# Fitting a nanobody to the strands of LolB

Our target is the outer-membrane lipoprotein LolB from Oxalobacteraceae: MLKKLLPLTLVCLSLSACSTLSSPFSSGAAPSANTVAPYREQVELTGRLNVVYQKDDKPESATVNFNWQQTAQRTDVTLYSPVGSTLATIAVTPREAVLTQSGKAPRSAPDVDTLSAQMLGWSLPVSGLRDWLQGYAVGADGKRFVASPANDSVTTKDGWRLRYVSWQEVGQNAADKTPGALPQPRRIDAERNASAQADAVSLRIVLDPAPSAPAP

Our starting binder is a nanobody of 121 residues: DVQLVESGGGLVQPGGSLRLSCAASGFTFSHVDMGWFRQAPGKEREFIGAITGSFGTMYYEVSEKGRFTISRDNSKNTLYLQMNSLRPEDTAVYYCAALMADDPQERVDYWGQGTLVTVSS

Here is the predicted structure of the unmutated complex.
């Protein structure tokens, strides 16, 4: 660790003082639920997805359940039918994306969003969803957006309109009223307008609440 | 309780226009995608188009594109269908529908009672 500070003081110095000064992320922050939790590189999420898309100028829709398993270097998405059968799996690393539809040979490509559009018939924006599912996005102005009930909408740099429609509390017993409980997105609507290159797509994502205890 | 009440149907001559309304209650209207369907005598109910709640994105069945316009007014909890250049084959009962999407496995379409449109000389 570098000791950049200071002599100034003595000011704690060195790294301790730096740590104090570098706590813009959470130092002194009220525990109230004003925005979503800090971003986590390792997370597992489950939920449901409805997509409306165009095929040959006709609207079509699909409803799937999903499992999202994420680490800093890998995303694994599994899509299930409403009755629980696996429809597709998607594995994304920095080098490639691999998509496997049930009963078909896997396909790989460097760009998962294009691969999903080709194989599923609609674009699943996996790279964006790493941020969006946790309430984070890069806005059209290039700045990070952090969702809250008071600031629930953004247009992303890559042309998706997001709305955080409803919220749920994470990991707390309602009777406990634990300070610092933060809102988790419950329903996220994501829409991409039609263009000369692609038809409009509407996604409706409903997240299951994160469990407060391990699953059996 | 969810309620959807269509109005604005009636008799119109070929080439005429009608504007249908659907008054909605019992849910947060701006959270719900809305659609229009119709059922001609002796036919199956068919999709006309839909409009999303969050961003107002419109989807139309191709054959009705250009003659029909869907819109919504979230401040009045009302869905609209503007129909122009009406033809005798547009004679049908027109239904408004709410697509409740908080849980896709429990998604239930809610329907209005319908309003009759008759296009005849």
């Amino acid at each position: 660790m570098l000791k950049k500070l200071l002599p100034l003081t003595l000011v704690c110095l060195s790294l301790s003082a730096c740590s104090t000064l570098s706590s813009p992320f959470s130092s002194g922050a009220a525990p109230s639920a004003n925005t979503v939790a800090p971003y986590r590189e390792q997370v597992e999420l489950t939920g449901r997805l409805n997509v409306v898309y165009q095929k040959d100028d006709k609207p079509e829709s699909a409803t799937v359940n999903f499992n999202w398993q994420q680490t800093a270097q890998r995303t694994d998405v599994t899509l299930y039918s409403p009755v629980g059968s696996t429809l597709a799996t998607i594995a994304v690393t920095p080098r490639e994306a691999v998509l496997t539809q049930s009963g078909k040979a896997p396909r790989s490509a460097p760009d998962v969003d294009t691969l999903s559009a080709q194989m599923l018939g609609w674009s699943l924006p996996v790279s964006g969803l790493r941020d969006w599912l946790q309430g984070y996005a890069v806005g059209a102005d290039g700045k990070r957006f952090v969702a809250s009930p008071a600031n629930d909408s953004v247009t992303t740099k890559d042309g998706w309109r997001l709305r955080y429609v409803s919220w749920q509390e994470v990991g707390q017993n309602a009777a406990d009223k634990t300070p610092g409980a933060l809102p988790q997105p419950r329903r996220i609507d994501a829409e991409r307008n039609a263009s000369a290159q692609a038809d409009a797509v509407s996604l409706r994502i409903v997240l299951d609440p994160a469990p407060s205890a391990p699953a059996p | 309780d969810v309620q959807l009440v269509e109005s604005g149907g009636g008799l119109v001559q070929p080439g005429g226009s009608l504007r249908l309304s659907c008054a909605a209650s019992g849910f947060t209207f701006s959270h719900v995608d809305m659609g229009w369907f119709r059922q001609a005598p002796g036919k199956e109910r068919e999709f006309i188009g839909a409009i999303t709640g969050s961003f107002g994105t419109m989807y139309y069945e191709v054959s009705e594109k250009g003659r029909f316009t869907i819109s919504r007014d979230n401040s009045k909890n009302t869905l609209y269908l503007q129909m122009n250049s009406l033809r005798p084959e547009d004679t049908a009962v027109y239904y408004c529908a709410a697509l409740m999407a908080d849980d896709p496995q429990e998604r239930v379409d809610y329907w209005g009672q319908g309003t009759l449109v008759t296009v005849s000389s």

The site lies mostly on LolB's strands and is rich in arginine, including Arg48, Arg161, Arg163, Arg186, Arg187 and Arg204. The target also offers the acidic Asp189 and Glu191, and nonpolar surface at Val52 and Pro59. The nanobody meets it mainly through its binding loops, CDR1, CDR2 and CDR3. Numbering runs sequentially along each chain and follows no antibody scheme.

Each step edits the best design so far, which we call the parent. Every structure here, and every gain, loss or tie, is computed rather than measured.

## The CDR2 and CDR3 loops

We begin with T52G and P104N, and predicted affinity sinks below the parent's. In the parent, binder Thr52 packs against target Glu191 and hydrogen-bonds to it, while binder Pro104 only grazes target Arg48. The variant has no reliable pose. Losing the threonine hydroxyl is a plausible cost, but we cannot separate the edits.

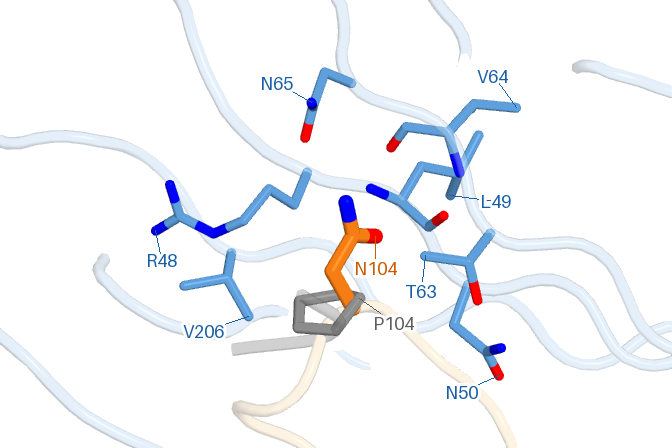
P104N laid onto the parent's pose near target Arg48, Asn50 and Thr63, with the old side chain gray, the new one orange and target residues blue. Only one of the repeated predictions is pictured each time, with dashes for its possible hydrogen bonds; the description keeps to bonds found in a majority of the models.

Step two pairs F55I with R107Q, and against the parent it loses heavily on computed affinity. Binder Phe55 lies against target Arg161, Leu162, Arg163 and Glu191, whereas binder Arg107 has no lasting contact. The variant cannot be placed with confidence, but isoleucine may be a poor substitute for a flat ring among arginines.

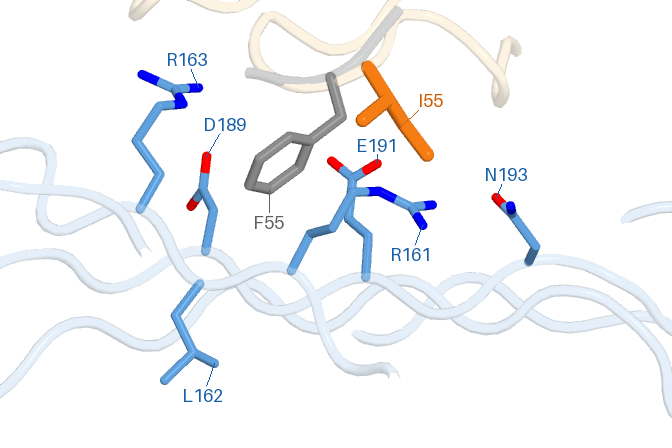
F55I among target Arg161, Leu162, Arg163 and Glu191.

With T52Y and D102S, the modelled interaction loses much of its strength. These edits replace the small hydrogen-bonding partner of target Glu191 with a bulky ring and remove the charge that pairs with target Arg186. Either could hurt, and there is no dependable pose to consult.

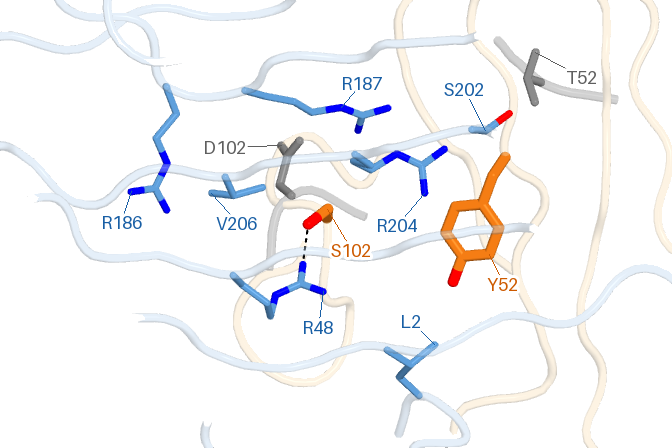
D102S and T52Y, with target Arg48, Arg186, Arg187 and Arg204.

## Around the target's Arg163 and Arg204

Step four is H31D alone, and affinity is predicted to rise far above the parent's. The histidine hydrogen-bonds to target Arg163 and rests on Val165. The aspartate makes a salt bridge with Arg163 and keeps the backbone hydrogen bond to target Arg187. Elsewhere, binder Tyr59 gains packing against target Ala200. A negative charge seems to suit this positive neighbourhood, and we carry Asp31 forward.

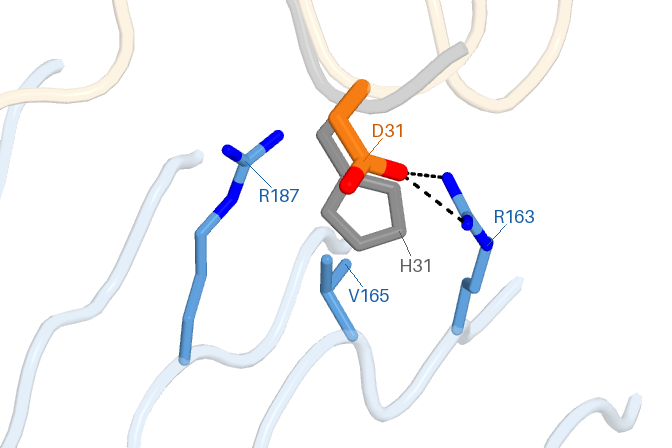
H31D beside target Arg163, Val165 and Arg187.

Next come D33K and F55K, which lose by a wide margin on predicted affinity. Binder Asp33 forms a salt bridge with target Arg204 in the parent, and Phe55 lies against the target's Arg161 and Arg163. No trustworthy pose emerges, but both lysines would bring positive charge toward arginines, so repulsion is a reasonable suspicion.

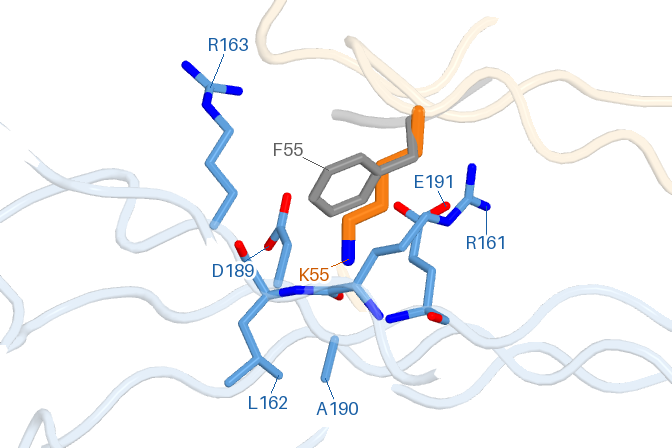
F55K laid onto the parent's pose near target Arg161, Arg163 and Glu191.

Step six combines M100S and P104G, and the modelled interaction gains strength. Both old residues only brush the target. Ser100 now makes a backbone hydrogen bond to target Arg204, while Gly104 remains at the margin. Their loop neighbours also engage: the backbones of Ala101 and Asp103 bond to target Arg204 and Asn50, respectively, and binder Gln105 settles against target Val52. Perhaps smaller, more flexible residues let CDR3 lie closer. Both edits enter the parent.

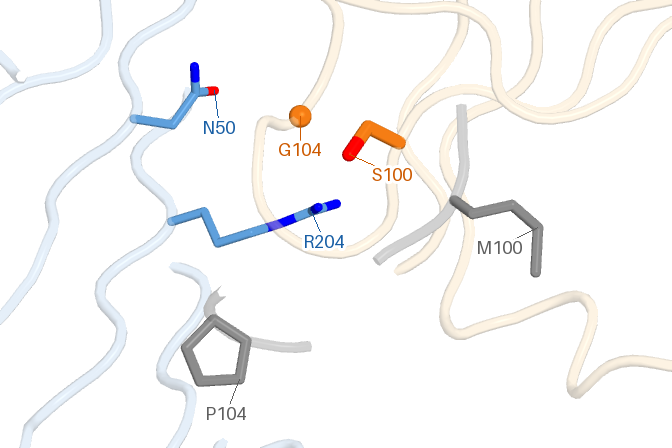
P104G and M100S near target Asn50 and Arg204, with the old binder laid onto the new pose.

## CDR2 and its neighbours

With F55Y and Y59G, expected affinity sinks far below the parent's. Binder Tyr59 packs against target Val52, Tyr53, Pro59, Ala200 and Ser202. It also hydrogen-bonds to the Ser202 side chain and the backbones of Val52 and Ser202. Glycine has no side chain to do this work, while F55Y merely adds a hydroxyl. The variant's pose is uncertain, and we cannot judge that hydroxyl separately.

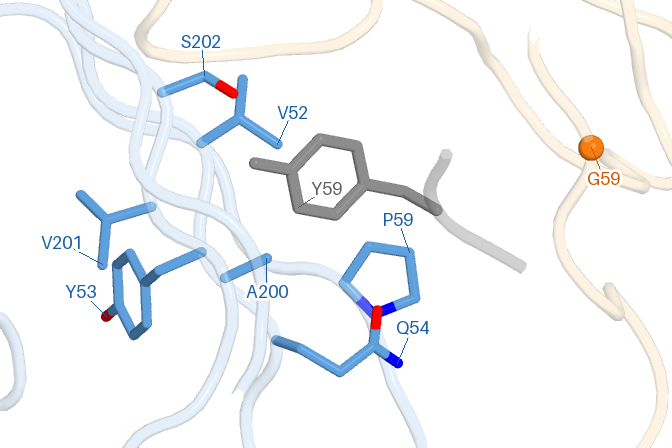
Y59G laid onto the parent's pose near target Val52, Tyr53, Pro59 and Ser202.

Step eight, Y59V alone, loses heavily to the parent on predicted affinity. Valine only skims the target, and the pose shifts. Binder Asp33 finds target Arg187, and Phe55 finds target Asp189 and Ala190, but hydrogen bonds from binder Ser30, Asp31 and Thr52 disappear. Tyrosine's reach and hydroxyl apparently help hold the whole nanobody in register.

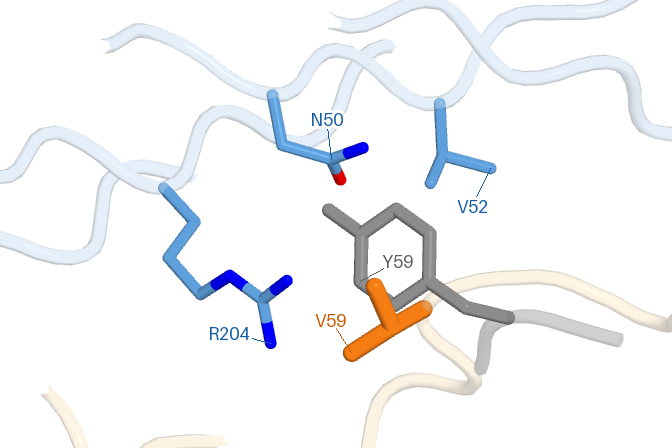
Y59V near target Asn50, Val52 and Arg204, with the old binder laid onto the new pose.

Now take D31N with S54N: the computed interaction is much weaker than the parent's. Binder Asp31 gives up the charge that pairs with target Arg163. Binder Ser54, which nestles against target Arg163 and Asp189 and hydrogen-bonds to both, becomes larger. Without a reliable pose, lost charge and crowding both remain possible causes.

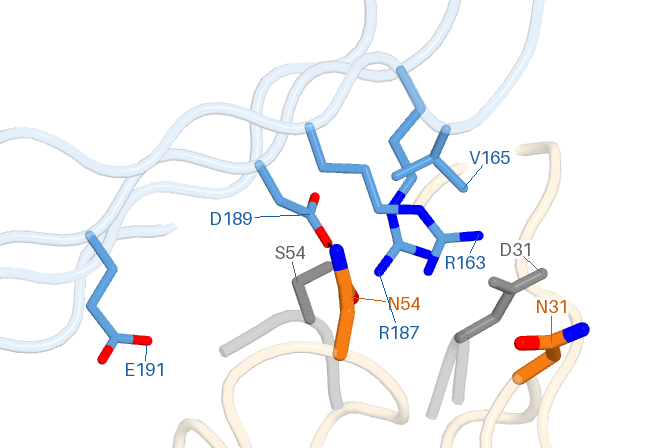
S54N and D31N, with target Arg163, Arg187 and Asp189.

## CDR3 and the strand around the target's Ser61

Step ten brings F55E and E106S, and predicted affinity falls far below the parent's. Binder Glu106 lies along target Ser61, Ala62 and Thr63, hydrogen-bonding to Ala62 and Thr63, and serine shortens that reach. F55E trades an aromatic ring for an acid beside target Glu191. The variant has no convincing placement, so its contacts are unknown.

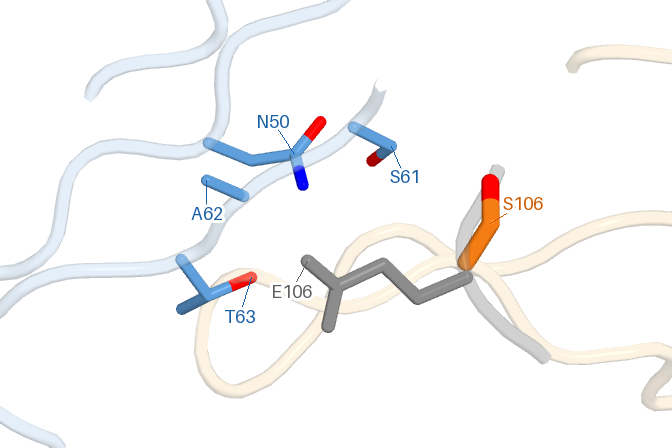
E106S laid onto the parent's pose near target Asn50, Ser61, Ala62 and Thr63.

Step eleven pairs V32H with E106S, and it wins on predicted affinity. Binder position 32 has no stable target contact before or after. Ser106 hydrogen-bonds to target Asn50, Ser61 and Thr63. Binder Ala101 adds a backbone bond to target Arg187, and binder Asp102 packs against target Val206. A short hydroxyl seems to fit this polar patch, though His32 could contribute indirectly. We keep both edits, and F55E now looks the likelier liability in the previous step.

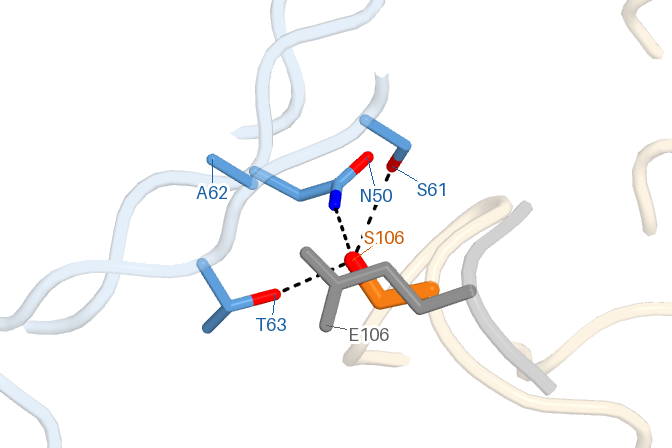
E106S beside target Asn50, Ser61, Ala62 and Thr63.

With G104N and Q105P, the modelled interaction roughly keeps the parent's strength. Position 104 stays peripheral, while position 105 moves from target Val52 to Asn50 and Arg204. Binder Asp102 loses its salt bridges to target Arg48 and Arg186, but replaces its neighbour Ala101 in making a backbone bond to Arg204. Binder Asp103 gains packing against target Arg48 and Val206. These exchanges may cancel, and the parent stays.

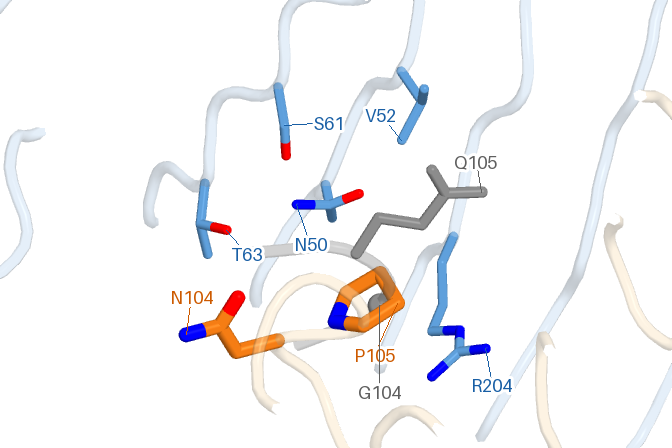
Q105P and G104N near target Asn50, Val52, Thr63 and Arg204.

## From the target's Glu191 to its Val52

Step thirteen is T52G with Q105P, and computed affinity drops below the parent's. The old residues touch target Glu191 and Val52, respectively, and neither replacement holds a contact. The pose shifts, with binder Asp33 reaching target Arg187, but binder Phe55 leaves target Arg163 and binder Thr57 loses its bond to target Arg161. Both variants containing T52G fall behind, which suggests that the threonine helps seat CDR2.

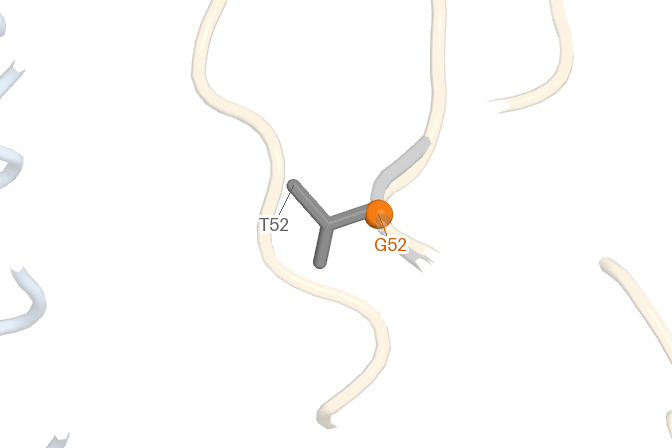
T52G, with the old binder laid onto the new pose and no target residue near enough to draw.

The D102I and D103W variant loses to the parent on predicted affinity. Both aspartates form salt bridges with target Arg48, and Asp102 also pairs with target Arg186. Their replacements pack against target Val52, with the tryptophan reaching Pro59 too. Meanwhile binder Gln105 loses its packing and Ala101 its backbone bonds. The new nonpolar contact apparently fails to repay the loss of this wider network.

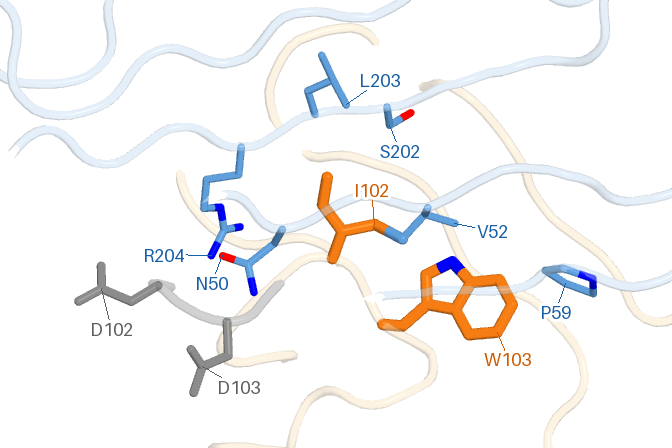
D102I and D103W near target Val52, Pro59 and Arg204, with the old binder laid onto the new pose.

With S54L and Q105A, the interaction is predicted to weaken sharply. Leucine cannot supply serine's side-chain hydrogen bonds to target Arg163 and Asp189, and alanine has less reach toward target Val52. No clear pose emerges. Both larger residues tried at binder position 54 accompany large losses, hinting at tight space, although neither comes alone.

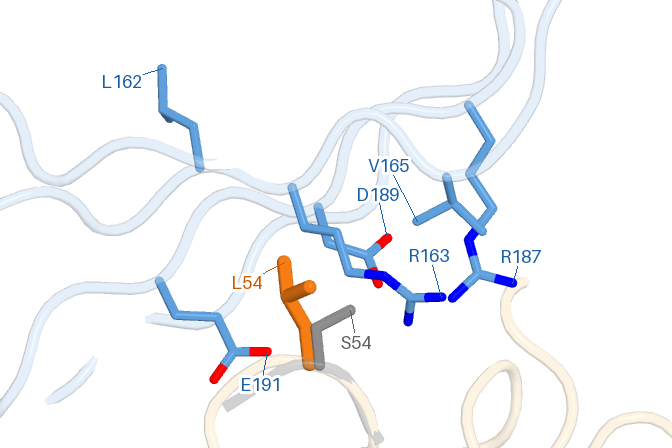
S54L laid onto the parent's pose near target Arg163, Asp189 and Glu191.

## Around the target's Arg187 and Asn50

Step sixteen is D31E, and predicted affinity stays about level with the parent's. Glutamate keeps the backbone bond to target Arg187 and rests on Val165, but lacks the salt bridge to target Arg163. So the benefit of an acid here may come from general charge complementarity more than from one particular pairing. We retain Asp31.

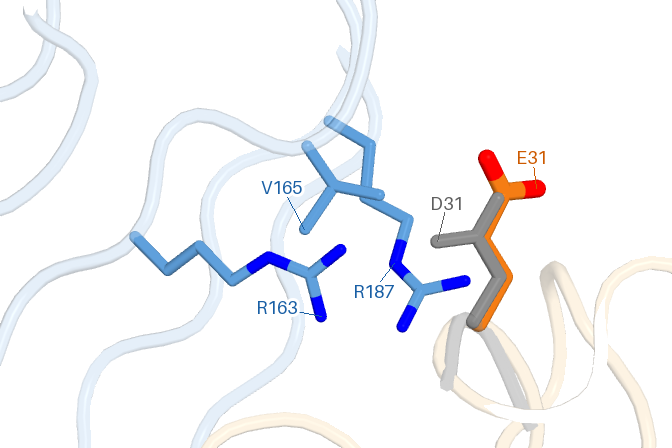
D31E beside target Arg163, Val165 and Arg187.

Next, G104Y with S106T loses on computed affinity. Tyr104 packs against target Val52, where glycine hardly meets the target at all, but Thr106 keeps none of serine's hydrogen bonds. Binder Ala101 also lets go of target Arg204, and binder Asp102 of target Arg186 and Val206. Added bulk at either position may disturb how the loop lies.

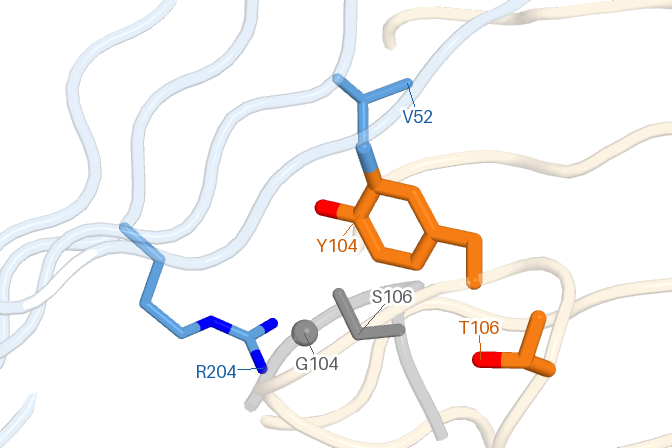
S106T and G104Y with target Val52 and Arg204, the old binder laid onto the new pose.

With Y59N and A101G, the modelled interaction loses a great deal of strength. Asn59 retains only packing against target Val52, and Gly101 lacks alanine's backbone bonds to target Arg187 and Arg204. The pose shifts, and binder Ser30, Asp31 and Thr52 lose hydrogen bonds just as they do with Y59V. That resemblance points toward the missing tyrosine, though A101G may add to the cost.

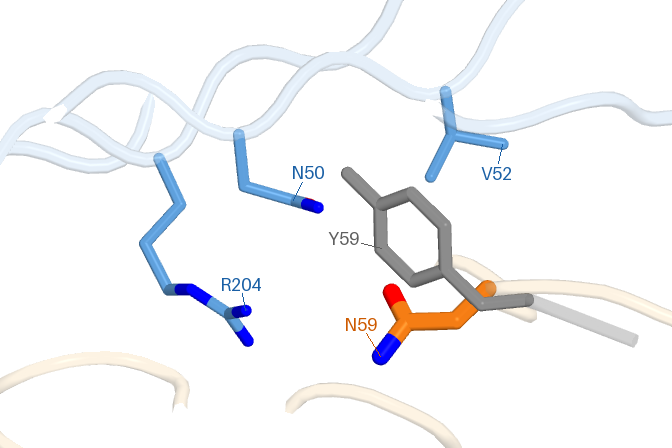
Y59N near target Asn50, Val52 and Arg204, with the old binder laid onto the new pose.

## The whole interface

The best design overall comes from step eleven and carries H31D, V32H, M100S, P104G and E106S. Its interface is confidently modelled, and its predicted affinity is far above that of the start.

Here is its sequence: DVQLVESGGGLVQPGGSLRLSCAASGFTFSDHDMGWFRQAPGKEREFIGAITGSFGTMYYEVSEKGRFTISRDNSKNTLYLQMNSLRPEDTAVYYCAALSADDGQSRVDYWGQGTLVTVSS

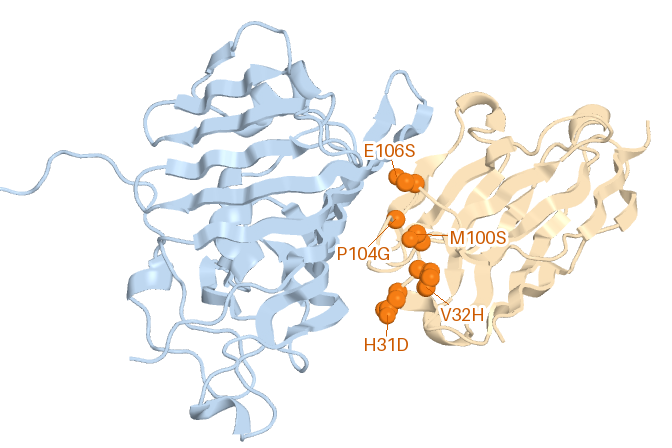
The final complex, with LolB pale blue, the nanobody pale orange and side chains that differ from the start as orange spheres.

So what does this target want? The predictions favor acids facing its arginines: aspartate or glutamate at binder position 31, Asp33 opposite target Arg204, and Asp102 and Asp103 near target Arg48. The evidence is cleanest at position 31, where the edits come singly.

In the binder's CDR2, they favor Tyr59 for its combined packing and hydrogen bonding, Phe55 for a ring against the target's arginines, and small hydroxyl residues at 52 and 54 beside target Glu191 and Asp189. In CDR3, they favor small residues, with serine at 100 and 106 and glycine at 104, in a loop that bonds to the target through its backbone as well as its side chains. Apart from Tyr59, these preferences rest on paired edits.

The predictions argue against lysines facing the arginines, removing the rings at binder positions 55 and 59, enlarging Ser54, replacing Thr52 with glycine or tyrosine, and trading CDR3's polar network for bulky nonpolar contact.